# Designing a minibinder against a 4Fe-4S ferredoxin-type protein

How can a small helical protein cover a surface that mixes oily side chains with polar loop backbone? Nonpolar groups gain from being shielded from water, while backbone groups that become buried need new hydrogen-bond partners. This is the problem posed by a site on a 4Fe-4S ferredoxin-type domain-containing protein from unclassified Chloroflexota.

Target sequence: MERRYVQCDRDKCTGCMICQFICSAAKEGSFNLERSRIHVIQTAPHSVTATACQFCRNHPCIKACPRDALRTDEATHTLKLDKARCAGCGCCIEACPFGAITLDDSTKSVIVCDLCFNQGQPRCIEACPQKALSLYVSRRQQ

Starting binder, 94 residues: NRRRKRFKILFKKRKFEILFKRVIRKLPSKKLREIFMKFFEAVLKLFEYAIENDLDISDPKNLYQFQKEQAEKMIDRHEKSGNTEEIREIIKRR

Backbone model:
Amino acid sequence: MERRYVQCDRDKCTGCMICQFICSAAKEGSFNLERSRIHVIQTAPHSVTATACQFCRNHPCIKACPRDALRTDEATHTLKLDKARCAGCGCCIEACPFGAITLDDSTKSVIVCDLCFNQGQPRCIEACPQKALSLYVSRRQQ
Amino acid sequence: NRRRKRFKILFKKRKFEILFKRVIRKLPSKKLREIFMKFFEAVLKLFEYAIENDLDISDPKNLYQFQKEQAEKMIDRHEKSGNTEEIREIIKRR
């Protein structure tokens, strides 16, 4: 199965957070950086990058969920949340090595990147002024 | 109130335009000027997006304030001359 996710070229990223603003605006109707599904992080004093869910093949978030609320969507190869099962416990957040999952206190659930599946290409990629973001495609090897 | 929201967005957009024009004139290298021009264009597109979609930009992430802070950090990351202190002061005053 083809795995896709938004990746960041650290040599081009300036840490401006435009991607976070457009993501939260597109998904939530507001410029709320805490609601963004992509996150600018500083990895060293002069090093920044932007990280979103990478739809890992080993699924540490799915394995960590005690209520089986997360699964891979077969049609899009993205992560899907069953809100009826999710209790907002945060086990998936702690399990994610990229910090890509955010607690949603208002609905007792979590939010994560969906590659803007029903909206065409990812808005964060389109909006990045340095063109540091691109859609990574992981090819299956033999 | 939509009318008050749009007016606040337009006001913040104008303030940012003024700040950015002053910063661009003081940037010491072509590379840094190119980075900031692209950044400026992206910020203006966000303001336009907010106007077109009647977004609330006041809570809690003031677009103007955050982009000022990012401009300061971008200067720090690309510092190669002694003129960066003046640029930081221009940004801080706005």

All structures and all shifts in binding described here are computed predictions, untested by experiment. Each design is made from the best one so far, called the reference, and is compared with it. Changes are always in the binder, which initially meets the target through helix 2, helix 3 and the loop between them.

## 1. F66→T

What happens when F66→T puts a small polar side chain in place of an aromatic ring on helix 3?

Result: The design is predicted to bind better and becomes the reference. Binder F66 lies against target F21 and L33, whereas threonine keeps only F21, which binder Q67 now also touches. The smaller side chain may let the helix settle more comfortably against that ring.

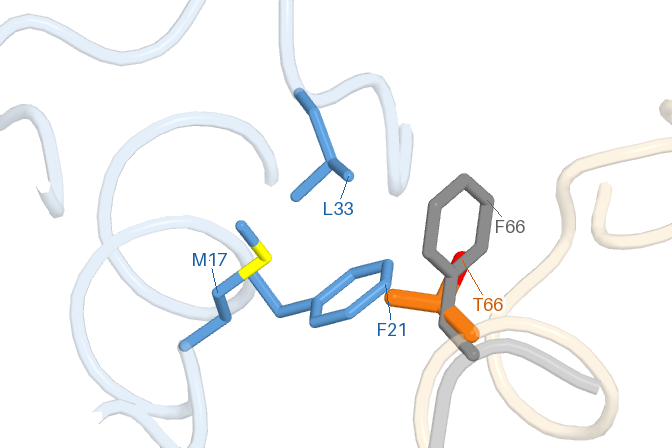
F66→T, with the old side chain in gray, the new one in orange, and target M17, F21 and L33 in blue. Each close-up shows one of several predicted models, with close polar atoms joined by dashes; the description keeps to bonds found in a majority of the models.

## 2. D56→A

Does it matter if D56→A removes a negative charge from the loop?

Result: Predicted binding is about the same, and the reference keeps D56. The aspartate only grazes target F31, and alanine is just as loosely associated with target G29, S30 and F31. Neither side chain appears to contribute much to the interface.

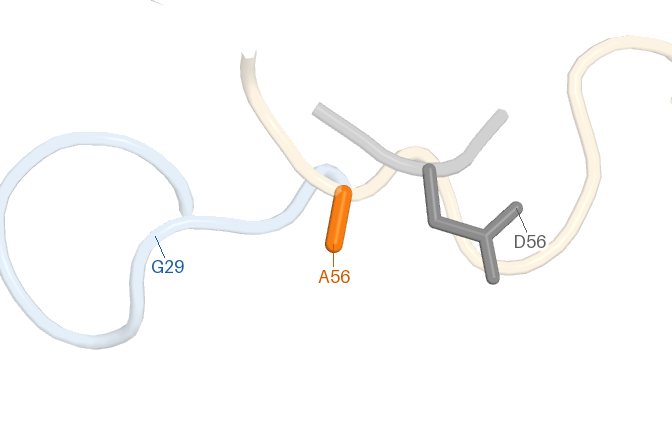
D56→A beside target G29.

## 3. L63→A and M74→F

How does helix 3 take a smaller side chain, L63→A, together with a bulkier one, M74→F?

Result: The pair is predicted to bind worse and is dropped. Binder L63 touches target F21 and F31, but alanine reaches only F21. Binder M74 touches target T14 and C16, but phenylalanine keeps only T14. Although binder L55 gains a contact with target A25, thinner packing at either changed position could explain the setback.

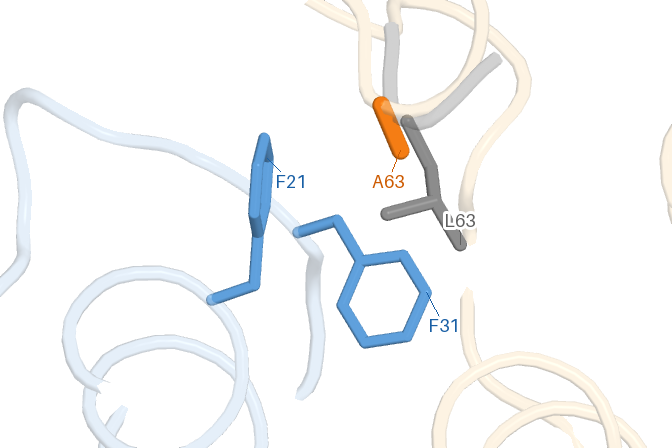
L63→A with target F21 and F31.

## 4. K38→V

What follows when K38→V replaces a long, charged side chain on helix 2 with a short, branched one?

Result: This design is predicted to bind far worse, so K38 stays. In the reference, the lysine rests against target P129, while the variant cannot be placed reliably on the target. Lysine's hydrocarbon stem suits a proline ring, and valine may lack the reach. The lost charge or valine's poorer fit in a helix could also matter.

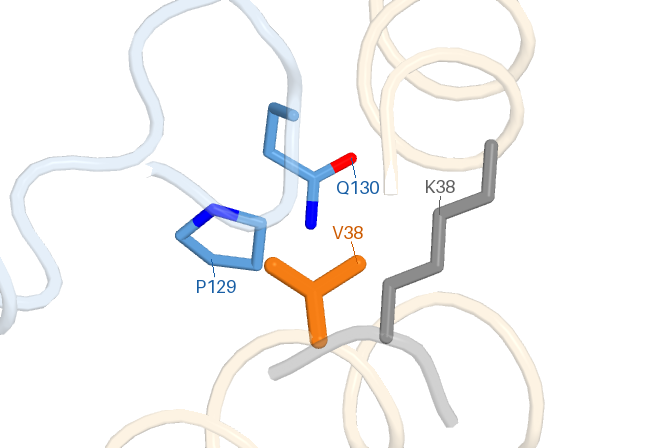
K38→V near target P129 and Q130, with the variant laid onto the reference's pose.

## 5. A50→S and T66→V

What if A50→S adds a hydroxyl to helix 2 while T66→V removes one from helix 3?

Result: The design is predicted to bind about as well as the reference, and neither change is kept. Serine touches target F31 just as alanine does. Valine retains threonine's contact with target F21 and adds L33. The threonine hydroxyl therefore seems dispensable, although the two changes could be offsetting each other.

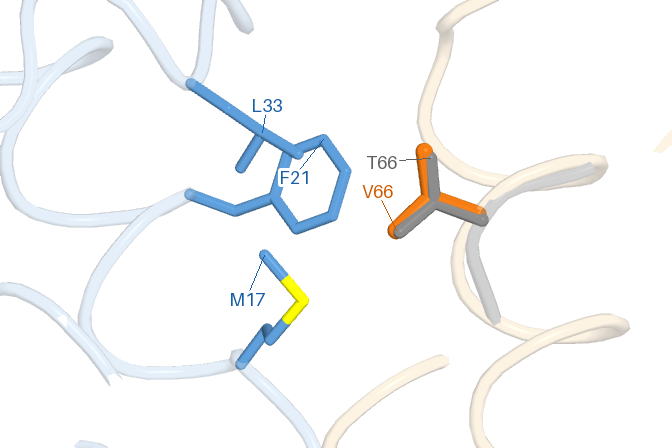
T66→V with target M17, F21 and L33.

## 6. Y49→L

How does the binder fare when Y49→L trades an aromatic side chain on helix 2 for an aliphatic one?

Result: It is predicted to bind much worse, and the reference stands. Binder Y49 lies across target I22, A25 and F31. With leucine, no dependable bound arrangement emerges. Nonpolar character alone seems insufficient here, perhaps because leucine lacks the length and flat face of tyrosine.

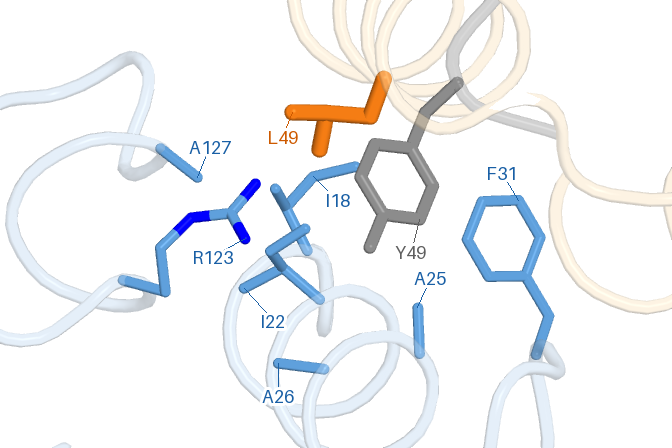
Y49→L amid target residues including I22, A25, F31 and R123.

## 7. Y49→E

What does a negative charge do at the same position, through Y49→E?

Result: The glutamate variant is predicted to bind far worse and is set aside. Its position on the target is uncertain, so its contacts cannot be read. A carboxylate is costly to remove from water and is probably a poor substitute for the ring against target I22, A25 and F31.

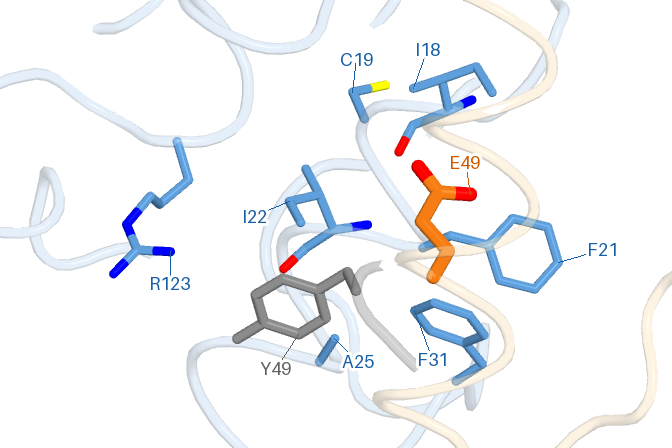
Y49→E superimposed on the reference's pose, near target residues including I22, A25, F31 and R123.

## 8. L46→F

What is the effect of enlarging a nonpolar side chain on helix 2 with L46→F?

Result: Predicted binding is far worse, and leucine is retained. Binder L46 sits among target I18, F21, I22 and F31, in the middle of the hydrophobic patch. The phenylalanine variant yields no trustworthy complex, which suggests that a rigid ring does not fit the space leucine fills.

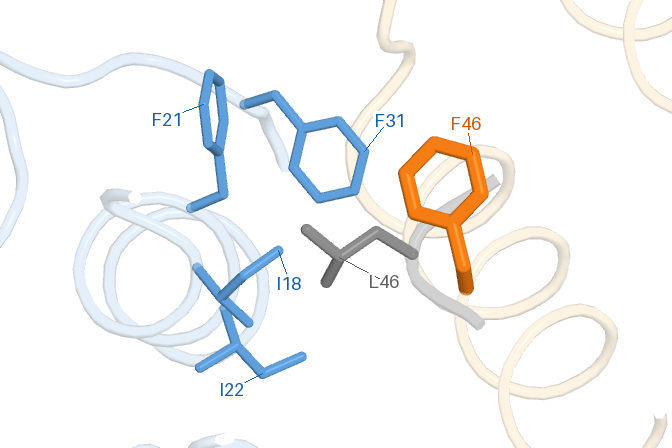
L46→F placed in the reference's pose, among target I18, F21, I22 and F31.

## 9. F39→H and L55→F

What comes of pairing a more polar ring on helix 2, F39→H, with a new ring in the loop, L55→F?

Result: The combination is predicted to bind better, and both changes enter the reference. Histidine keeps the contact that binder F39 makes with target C16 and adds I18. In the loop, phenylalanine extends leucine's coverage of target G29 and F31 to A25 and S30. Meanwhile, binder I57 leaves target F31, and binder Q67 leaves target F21. Broader packing at the changed positions plausibly outweighs those losses, but neither change can be credited alone.

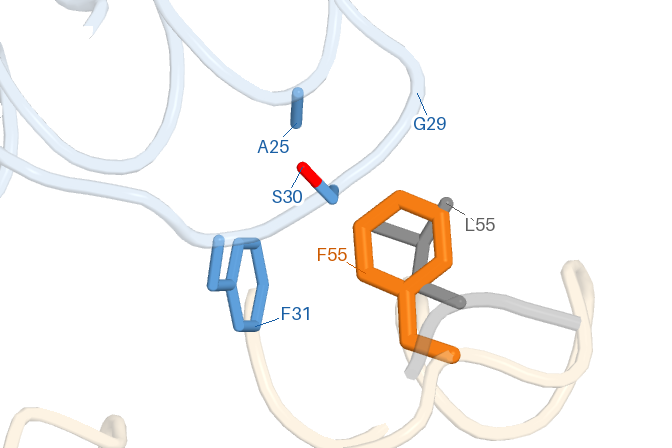
L55→F with target A25, G29, S30 and F31.

## 10. Y49→R and R77→W

What happens when Y49→R brings an arginine to helix 2 and R77→W replaces one on helix 3?

Result: This design is predicted to bind far worse, so both changes are discarded. In the current reference, binder Y49 touches target A25, while binder R77 hydrogen-bonds to the backbone of target T14 and leans on V48. The variant has no reliable placement. A charge beside the nonpolar patch, the loss of a backbone bond, or both could be responsible.

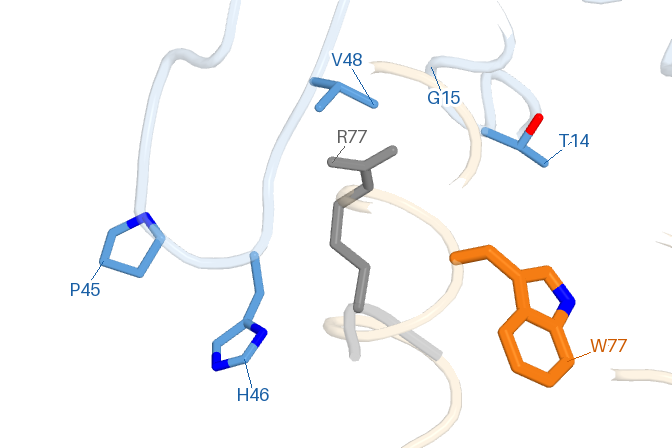
R77→W overlaid on the reference's pose, with target T14, G15, P45, H46 and V48.

## 11. N62→L

How does N62→L, which swaps an amide for a similarly sized hydrocarbon on helix 3, affect the design?

Result: With leucine it is predicted to bind better, and it becomes the reference. Binder N62 merely brushes target F21, whereas leucine packs against both F21 and F31, probably a better chemical match for those rings. Nearby, binder D59 now touches target S30 and F31 and hydrogen-bonds to the F31 backbone, so part of the gain may be indirect.

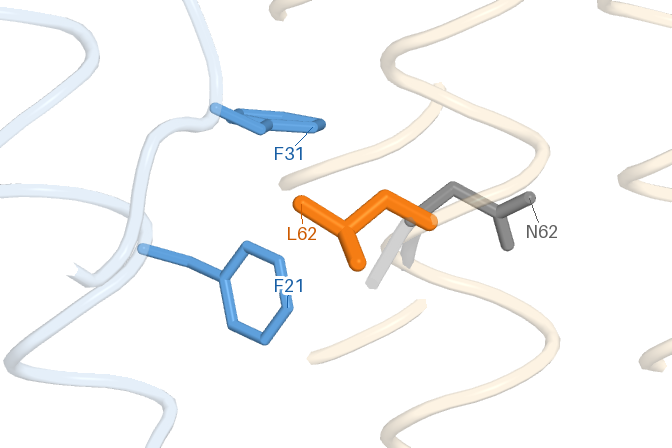
N62→L beside target F21 and F31.

## 12. L46→M and L63→Y

What if two leucines change together, L46→M on helix 2 and L63→Y on helix 3?

Result: The pair is predicted to bind much worse, and both leucines stay. In the reference, both touch target F21 and F31, and binder L46 also reaches target I18 and I22. No convincing complex is found for the variant. Flexible methionine or bulky tyrosine may upset this shared packing, but their effects cannot be separated.

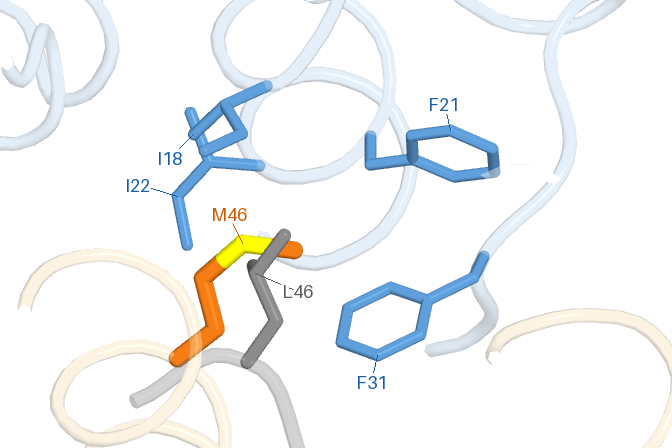
L46→M with target I18, F21, I22 and F31.

## 13. L63→Q

What does L63→Q do on its own, placing a polar amide on helix 3?

Result: The design is predicted to bind far worse and is not kept. Leucine lies against target F21 and F31, but glutamine holds no consistent contact with the target. Binder D59 also loses its contact with target S30 and its hydrogen bond to the F31 backbone. Together with design 3, this suggests that position 63 needs both nonpolar character and sufficient reach.

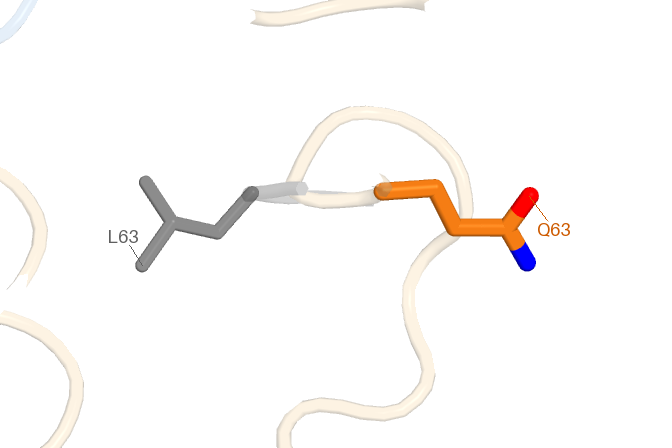
L63→Q with the reference binder laid onto the new pose and no target residue near enough to draw.

## 14. A42→R

How does helix 2 respond when A42→R replaces a methyl group with a long, charged side chain?

Result: Far worse binding is predicted, so alanine remains. Binder A42 is tucked against target I18 and P129, and the arginine variant cannot be positioned with confidence. There is probably too little room between these nonpolar residues, and little to satisfy a buried charge.

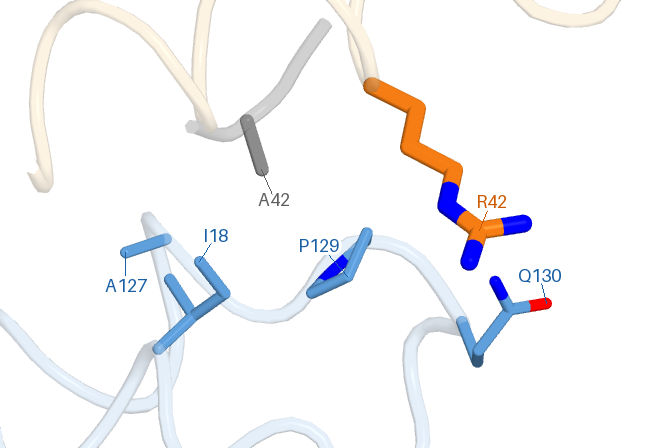
A42→R set onto the reference's pose, with target I18, A127, P129 and Q130.

## 15. I57→A

What is the effect of trimming a side chain at the start of helix 3 with I57→A?

Result: Predicted binding is essentially unchanged, and the reference keeps I57. Neither isoleucine nor alanine makes a lasting contact with the target. Binder I57 touches target F31 in the starting design but loses that contact in design 9, which may explain why its bulk matters little here.

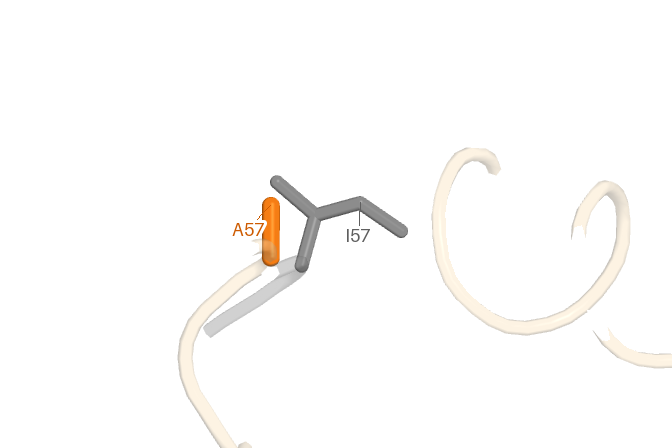
I57→A, with no target residue close enough to be shown.

## 16. K38→G and L62→F

What happens when K38→G removes a side chain from helix 2 and L62→F enlarges one on helix 3?

Result: The design is predicted to bind far worse, and neither change is adopted. Glycine scarcely reaches target P129, where lysine packs. Phenylalanine only skims target F21, where leucine engages both F21 and F31. Binder D59 also loses its contacts with target S30 and F31, including the backbone hydrogen bond. Both changed positions lose packing, so either could account for the decline.

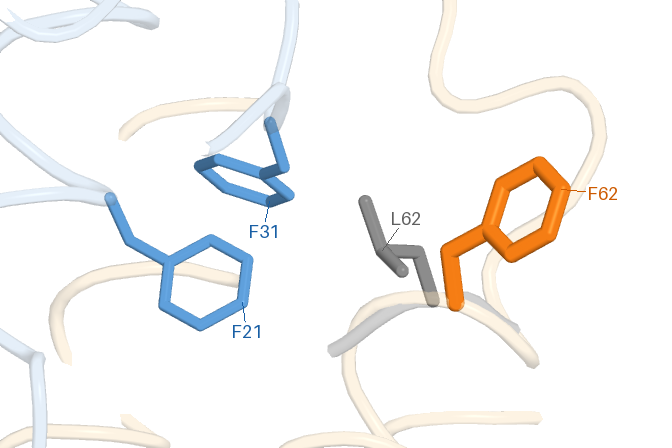
L62→F near target F21 and F31.

## Which design is best overall?

Design 11, carrying F39→H, L55→F, N62→L and F66→T, is predicted to bind far better than the starting binder, and its interface is modelled with confidence.

Final sequence: NRRRKRFKILFKKRKFEILFKRVIRKLPSKKLREIFMKHFEAVLKLFEYAIENDFDISDPKLLYQTQKEQAEKMIDRHEKSGNTEEIREIIKRR

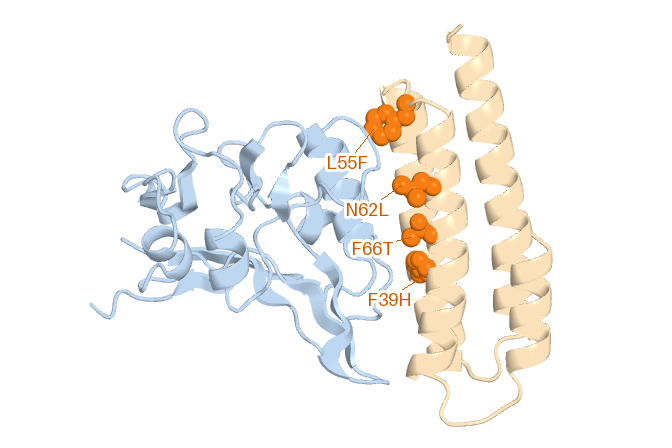
The whole final complex, with the target in pale blue, the binder in pale orange, and side chains that differ from the start as orange spheres.

## What does this target want from a binder?

The predictions favor closely fitted nonpolar packing over target I18, F21, I22 and F31. On the binder, that means leucine at 46 in the center, leucines at 62 and 63 against the two target rings, and tyrosine at 49 over target I22 and A25. Beside target P129, they favor a small residue at binder position 42 and lysine's long side chain at 38. A compact threonine, or possibly valine, suits position 66, while histidine at 39 and phenylalanine at 55 are supported as a pair.

Around this core, the modelled binder makes hydrogen bonds to the target's loops. Binder D59, Q67 and R77 bond to the backbone of target F31, C16 and T14, respectively, and binder I35 makes a backbone hydrogen bond with target Q130. None of these bonds is tested in isolation.

Binder positions 56 and 57 each appear to tolerate alanine. The predictions argue against extra bulk at 42 or 46, a polar replacement at 63, shortening the side chain at 38, and giving up the ring at 49 for an aliphatic or charged group.